Editing a nanobody against a Salinimonas DsrE family protein

The target is a DsrE family protein from Salinimonas, or possibly one domain of it: MARILVRFTQSPYQGSKAIDGVDFAMAATNYGHQVSALFEGNAVWMWQDDQHPPEGVKNLRKKLNALALFEVEPCYISRSAMSRLQVDIQSDQCVVIDSPGIVALLKQADHVVTF

The starting nanobody, numbered sequentially along its chain, is: QVQLQESGGGLVQAGGSLRLSCAASGNTFFIVETGWYRQAPGKERELVASIRRIDRTTYADSVKGRFTISRDNAKNTVYLQMNSLKPEDTAVYYCAAGVAEDDEDNPYKYVVKDYWGQGTQVTVSS

The predicted pose of the binder on its target:
Amino acid sequence: MARILVRFTQSPYQGSKAIDGVDFAMAATNYGHQVSALFEGNAVWMWQDDQHPPEGVKNLRKKLNALALFEVEPCYISRSAMSRLQVDIQSDQCVVIDSPGIVALLKQADHVVTF
Amino acid sequence: QVQLQESGGGLVQAGGSLRLSCAASGNTFFIVETGWYRQAPGKERELVASIRRIDRTTYADSVKGRFTISRDNAKNTVYLQMNSLKPEDTAVYYCAAGVAEDDEDNPYKYVVKDYWGQGTQVTVSS
């Protein structure tokens, strides 16, 4: 059993990294690991409502809504990233976290996997 | 779609042990919780034990310390080890799985649907 922090940094739907990160996080809980997620940089846009995914691509916001069901928790969203991008993400699945909090998460994790 | 197959039930004397197995097939990756339920004649079906993906377990008070739920992901199987069995444990035991599936009417939601096995009889004689 390990404490895994899955760190998301890239815009949704630009390549497969956001989708791969969500799939990795869900798979990791199936092996009994404690998995949390951190959304920073352009990845804060992953929590935007009204997404219009490319044809044939699943709605990423929908996969994010499933994270709690798969016990990927907590999901942290960077306050500074939201401020810089002038984005107000309203989701009760997310815990807003500041920079000192992010440093603490990075120190406590046994593994940090970035997408 | 998930199919569940129970096995391991039977007749046992009080104080004895049985191990129930619930083998899952189909979309097993989307199973988020598996549980054992039991129903005695004329009684409501009740939760006995459940296990979630990170092996978080829940037990009915009446079975704590005697029953243990566990999971083997390689076999897609959940077990219920029943020790120190009592006549009041006599019931049909059902395996149930909660499976995350698409909501037909909401593109932003998954729902959890329950799938049930056929049940296996456990009889504990005095």

All structures and binding effects here are computed predictions, not laboratory measurements.

What's the likely effect of the nanobody edits I54W, D102Y and Y110E?

Prediction: Likely a large loss in binding, so the starting design remains the running best. Originally, Ile54 rests against target Thr29 and Glu71, Asp102 forms a salt bridge with target Lys62, and Tyr110 lies against target Lys62 and Ala66. The mutant cannot be placed reliably, so crowding by tryptophan, a lost charge pair and lost aromatic packing are only possible causes.

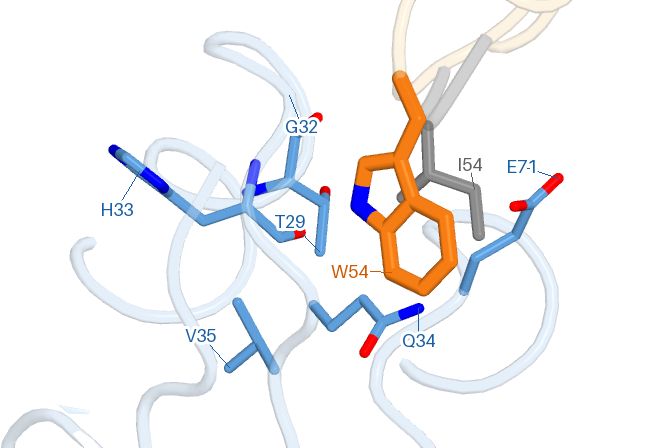
I54W, with the old side chain gray, the new one orange, and target residues including Thr29 and Glu71 blue. Throughout, dashed lines are the polar contacts of just the one model drawn; a bond that most other predictions lack is treated as absent in the text.

What happens to binding in the R53H, K109H, Y110D mutant?

Prediction: It likely goes down sharply. Arg53 in CDR2 hydrogen-bonds to target Thr29 and the Met26 backbone and presses against target Asn30 and Phe70, whereas Lys109 only grazes the target. No dependable pose emerges, but histidine may be too short to replace arginine, and aspartate lacks Tyr110's packing surface.

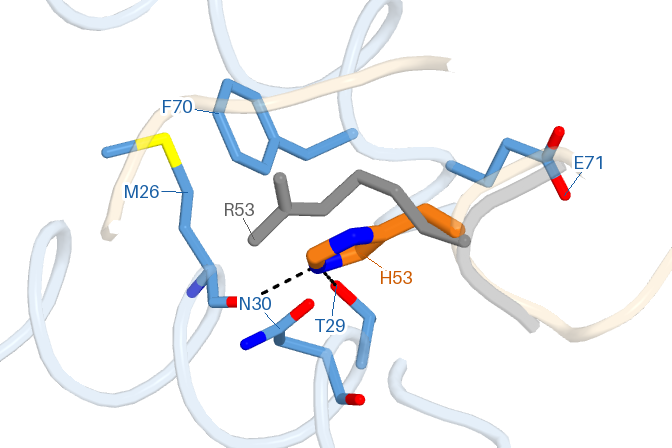
R53H beside target Met26, Thr29, Asn30 and Phe70.

What are R53H and Y110D alone likely to do to binding?

Prediction: Likely diminish it greatly, again leaving the pose uncertain. The loss therefore does not require K109H, though the effects of these two edits cannot be separated.

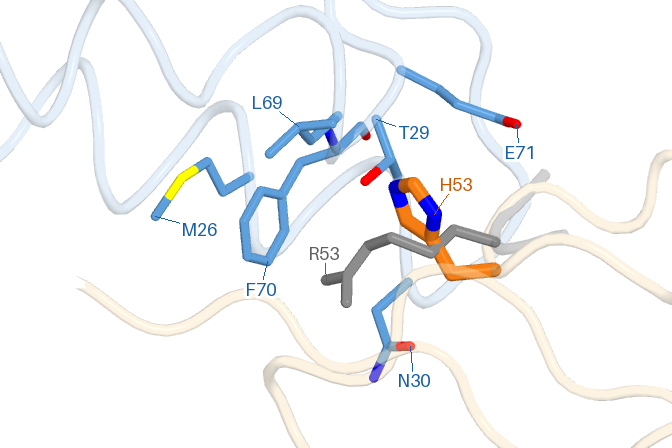
R53H, overlaid on the earlier pose, near target Met26, Thr29 and Phe70.

Should R53M, D102Q and V112M go into the affinity-maturation round?

Prediction: No; they seem to undermine binding severely, and no trustworthy pose results. Methionine cannot supply Arg53's side-chain hydrogen bonds, glutamine lacks Asp102's charge for target Lys62, and Met112 needs more room than the valine touching target Leu69. Any of these could contribute.

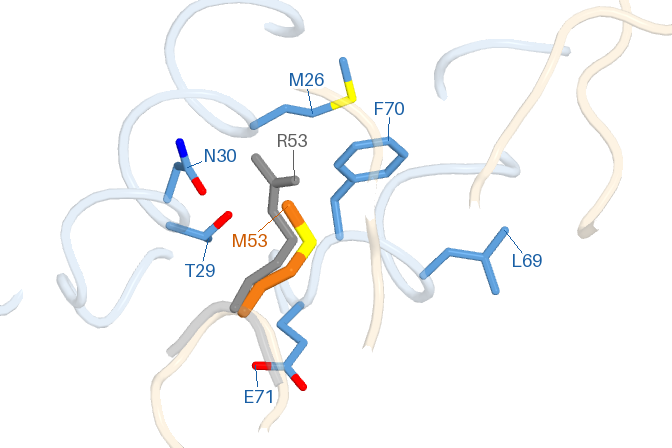
R53M, overlaid on the earlier pose, near target Met26, Thr29 and Asn30.

What's the likely effect of F30G and P107E?

Prediction: Likely a gain in binding, and both edits enter the running best. Pro107 in CDR3 hardly reaches target Lys62, but Glu107 forms a salt bridge with it. That pairing may outweigh the packing lost between Phe30 and target Phe70 and between binder Tyr108 and target Asn59, although neither edit is tested alone.

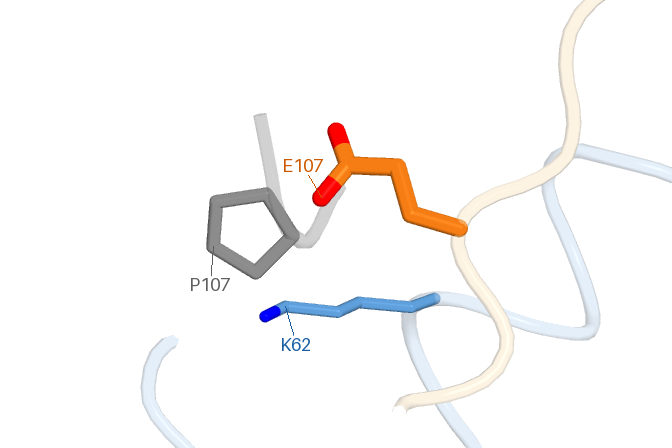
P107E beside target Lys62, with the old binder overlaid on the new pose.

What happens to binding when I54T, D55Y and D103G are added?

Prediction: It likely goes up, and this mutant becomes the running best. Thr54 keeps isoleucine's contact with target Glu71 and adds a hydrogen bond. Tyr55 settles against target Tyr31 and Gly32, where aspartate had no lasting contact, while Gly103 gives up only a glancing touch on target Lys58. The new CDR2 contacts plausibly explain the gain.

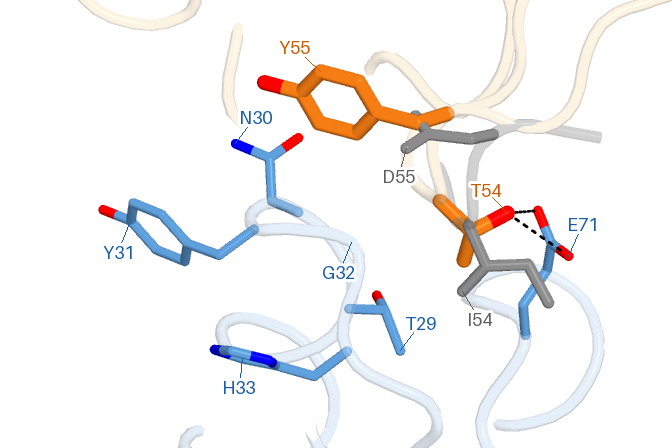
I54T and D55Y near target Tyr31, Gly32 and Glu71.

What are T54R, Y55G and Y108D likely to do to binding?

Prediction: Likely diminish it greatly. Arg54 reaches target Thr29, Gln34 and Glu71 but lacks threonine's hydrogen bond. Gly55 loses the tyrosine's packing, and Asp108 abandons target Ala66 and Phe70, which Tyr108 covered. The pose shifts, perhaps because both loops lose an aromatic support.

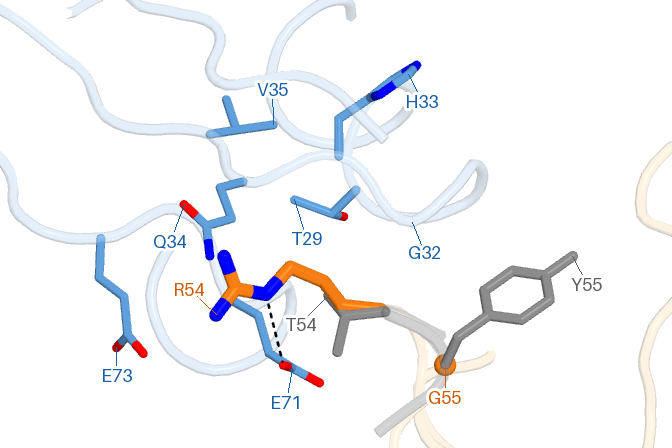
T54R and Y55G near target Thr29, Gly32, Gln34 and Glu71.

Should Y55G, E107P and Y108D be carried into affinity maturation?

Prediction: No; they seem to weaken binding severely. In a shifted pose, Asp108 takes over Glu107's salt bridge to target Lys62, while Pro107 makes little contact. Relocating a charge pair apparently cannot repay the lost packing of binder Tyr55 and Tyr108.

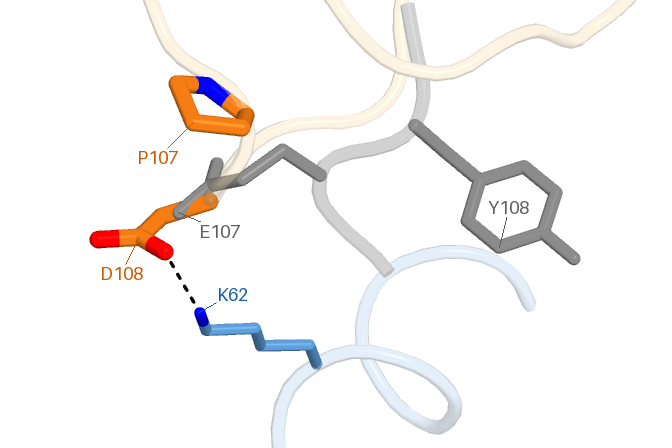
Y108D and E107P beside target Lys62, with the old binder overlaid on the new pose.

What's the likely effect of G98A and Y110L?

Prediction: Likely a large loss in binding. Position 98 has no steady target contact either way, and Leu110 packs against target Ala66 and Leu69, where tyrosine only skimmed Leu69. However, binder Ala100 leaves target Leu69, and binder Asp105 loses its bonds to target Asn59 and Lys62. The cost may lie in this rearrangement of CDR3.

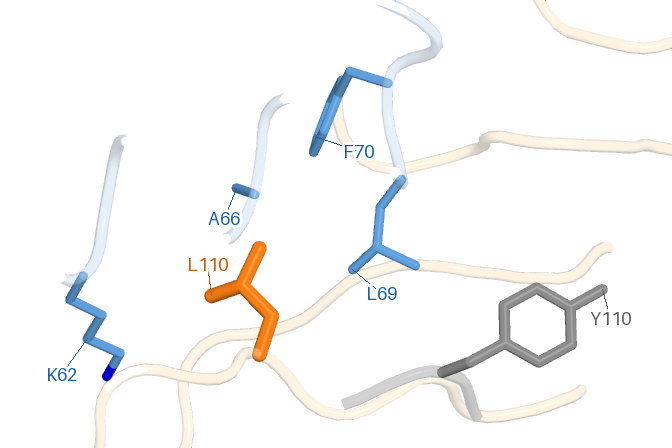
Y110L near target Ala66 and Leu69, with the old binder overlaid on the new pose.

What happens to binding in the A100D, N106L mutant?

Prediction: It likely falls steeply. Ala100 sits against target Leu69 and Phe70, a greasy patch where a charge is probably unwelcome. Asn106 lies among target Lys58, Lys62 and Lys63 and hydrogen-bonds to the target's Asn59 backbone, a polar setting that may not suit leucine. The mutant gives no reliable pose to check either idea.

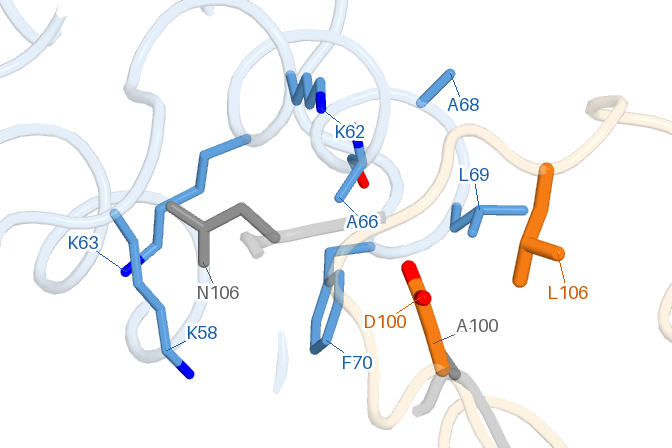
N106L and A100D, overlaid on the earlier pose, near target Lys58, Lys62, Leu69 and Phe70.

What are Y108D and K109Y likely to do to binding?

Prediction: Likely diminish it. Tyr109 spreads over target Lys58, Lys62 and Lys63, whereas lysine made little contact. Yet Asp108 loses the tyrosine's hold on target Ala66 and Phe70, and binder Asp105 loses its hydrogen bond and salt bridge. The new ring seems an inadequate substitute for the old one.

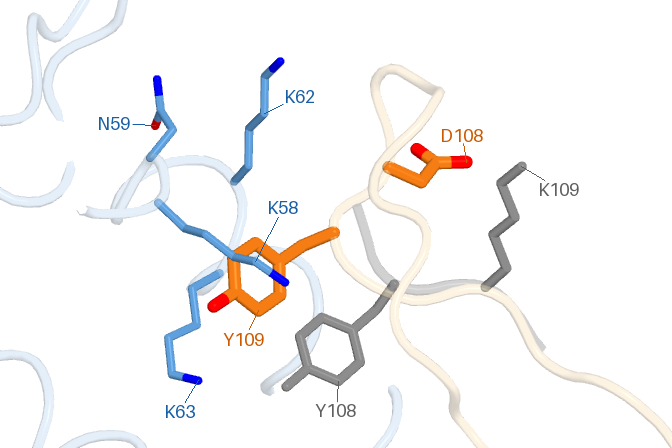
Y108D and K109Y near target Lys58, Lys62 and Lys63, with the old binder overlaid on the new pose.

Should Y55G, Y108D and K109E go into the affinity-maturation round?

Prediction: No; they seem to undermine binding. Both tyrosines' packing disappears, leaving Asp108 with a backbone hydrogen bond to target Asn65, while Glu109 merely brushes the target. Every mutant carrying Y108D has fared worse, which suggests that ring matters, although the edit never appears alone.

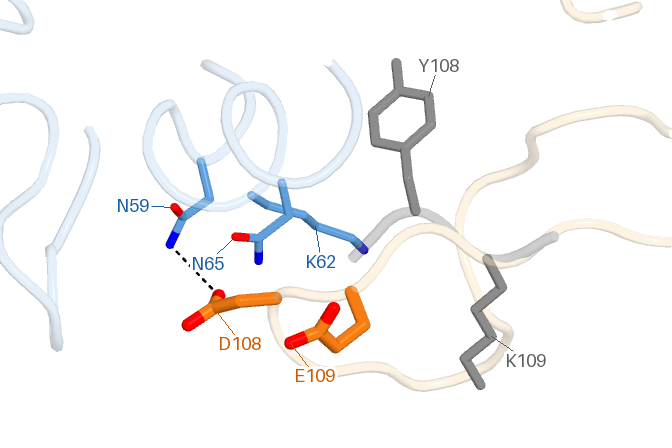
Y108D and K109E near target Lys62 and Asn65, with the old binder overlaid on the new pose.

What's the likely effect of T54L, R56P and K109R?

Prediction: Likely a large loss in binding. Leu54 contacts target Thr29, Gly32 and Glu71, but hydrogen-bonds to Glu71 only through its backbone. Pro56 removes Arg56's salt bridge to that same glutamate, and position 109 stays peripheral. The pose shifts, possibly because CDR2 loses polar partners for the acid or because proline constrains the loop.

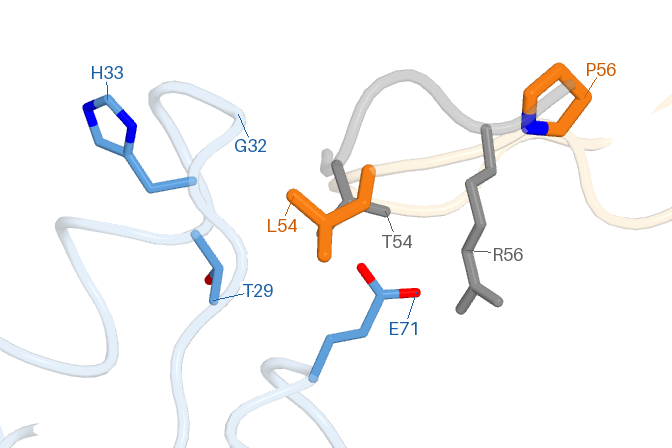
T54L and R56P near target Thr29, Gly32 and Glu71.

What happens to binding in the G30N, A100L, Y110H mutant?

Prediction: It likely drops sharply. Asn30, like glycine, scarcely meets target Phe70. Leu100 keeps alanine's contacts with target Leu69 and Phe70, and His110 gains packing against target Asn65 and Ala66. These contacts do not explain the drop, though elsewhere binder Asp102 loses its salt bridge to target Lys58 and binder Glu107 its packing against target Lys62.

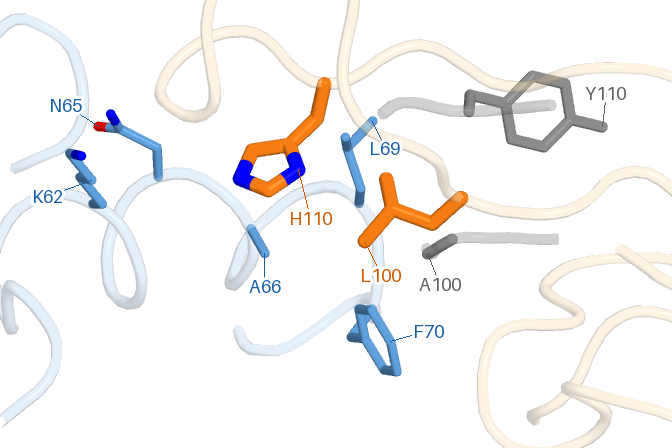
A100L and Y110H near target Asn65, Ala66, Leu69 and Phe70.

What are F29R and D105E likely to do to binding?

Prediction: Likely diminish it. Phe29 in CDR1 nestles against target Met26, Ala27 and Phe70, whereas Arg29 only grazes Phe70. Glu105 keeps aspartate's charge but loses its bonds to target Asn59 and Lys62 as the pose shifts. Charge may be a poor match at the first site, and extra length at the second.

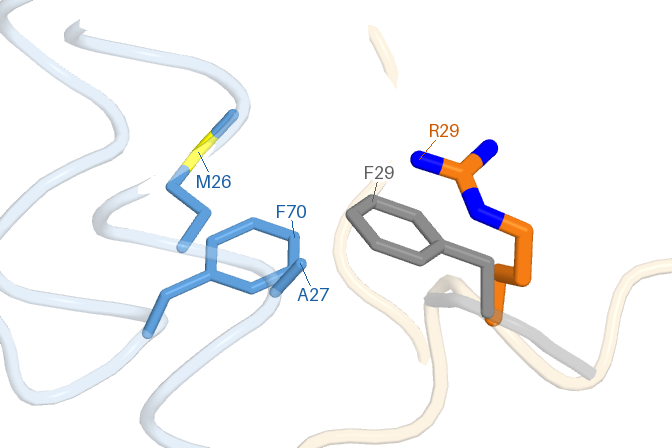
F29R beside target Met26, Ala27 and Phe70.

Should G98A, Y110L and V111K be carried into affinity maturation?

Prediction: Yes; they seem to boost binding, and all three join the running best. Leu110 rests against target Leu69, which tyrosine only skimmed, while positions 98 and 111 make no steady target contact before or after. Since G98A and Y110L fared far worse by themselves, V111K makes the difference in this combination. Direct contacts do not explain why. It may influence loop shape, because binder Ala100 and Asp105 now keep their contacts.

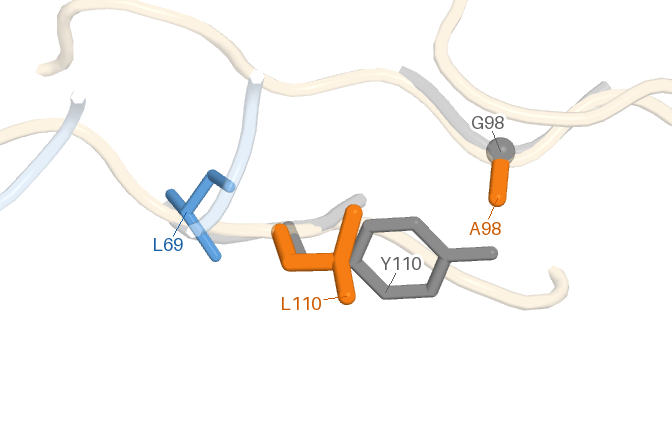
Y110L and G98A with target Leu69.

The overall best design carries F30G, I54T, D55Y, G98A, D103G, P107E, Y110L and V111K, and is predicted to bind far better than the start, with a confidently modelled interface: QVQLQESGGGLVQAGGSLRLSCAASGNTFGIVETGWYRQAPGKERELVASIRRTYRTTYADSVKGRFTISRDNAKNTVYLQMNSLKPEDTAVYYCAAAVAEDGEDNEYKLKVKDYWGQGTQVTVSS

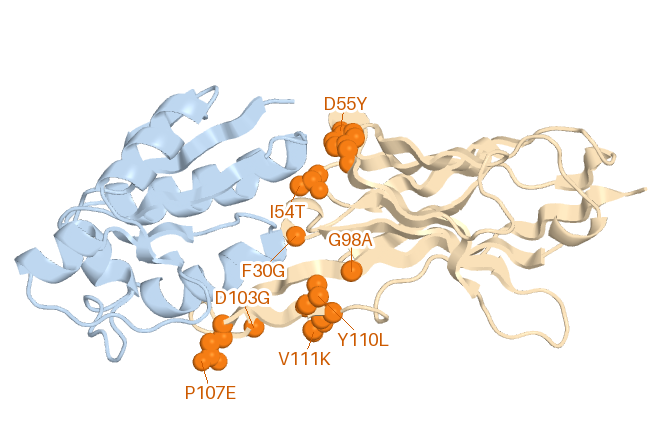
The final complex, with the target pale blue, the binder pale orange and side chains that differ from the start as orange spheres.

Against this target, the predictions favor nonpolar side chains over its Met26, Ala27, Ala66, Leu69 and Phe70. The binder supplies aromatic Phe29 and Tyr108, small Ala100, and Leu110, the last favored with Ala98 only when Lys111 is also present. In CDR2, they favor Arg53 hydrogen-bonding to target Met26 and Thr29, Arg52 and Thr54 pairing with target Glu71, and aromatic Tyr55 against target Tyr31 and Gly32. Framework Arg71 and Asn73 add hydrogen bonds to target Asn30. Around target Lys58 and Lys62, they favor an acidic and polar CDR3 made of Asp102, Asp105, Asn106 and Glu107.

The predictions disfavor replacing binder Arg53, removing the rings at 55 and 108, putting charge at 29 or 100, and introducing bulk at 54 or proline at 56. Because these edits came in groups, each warning is an inference. New contacts also appear to offer little when they displace the network that CDR3 already makes.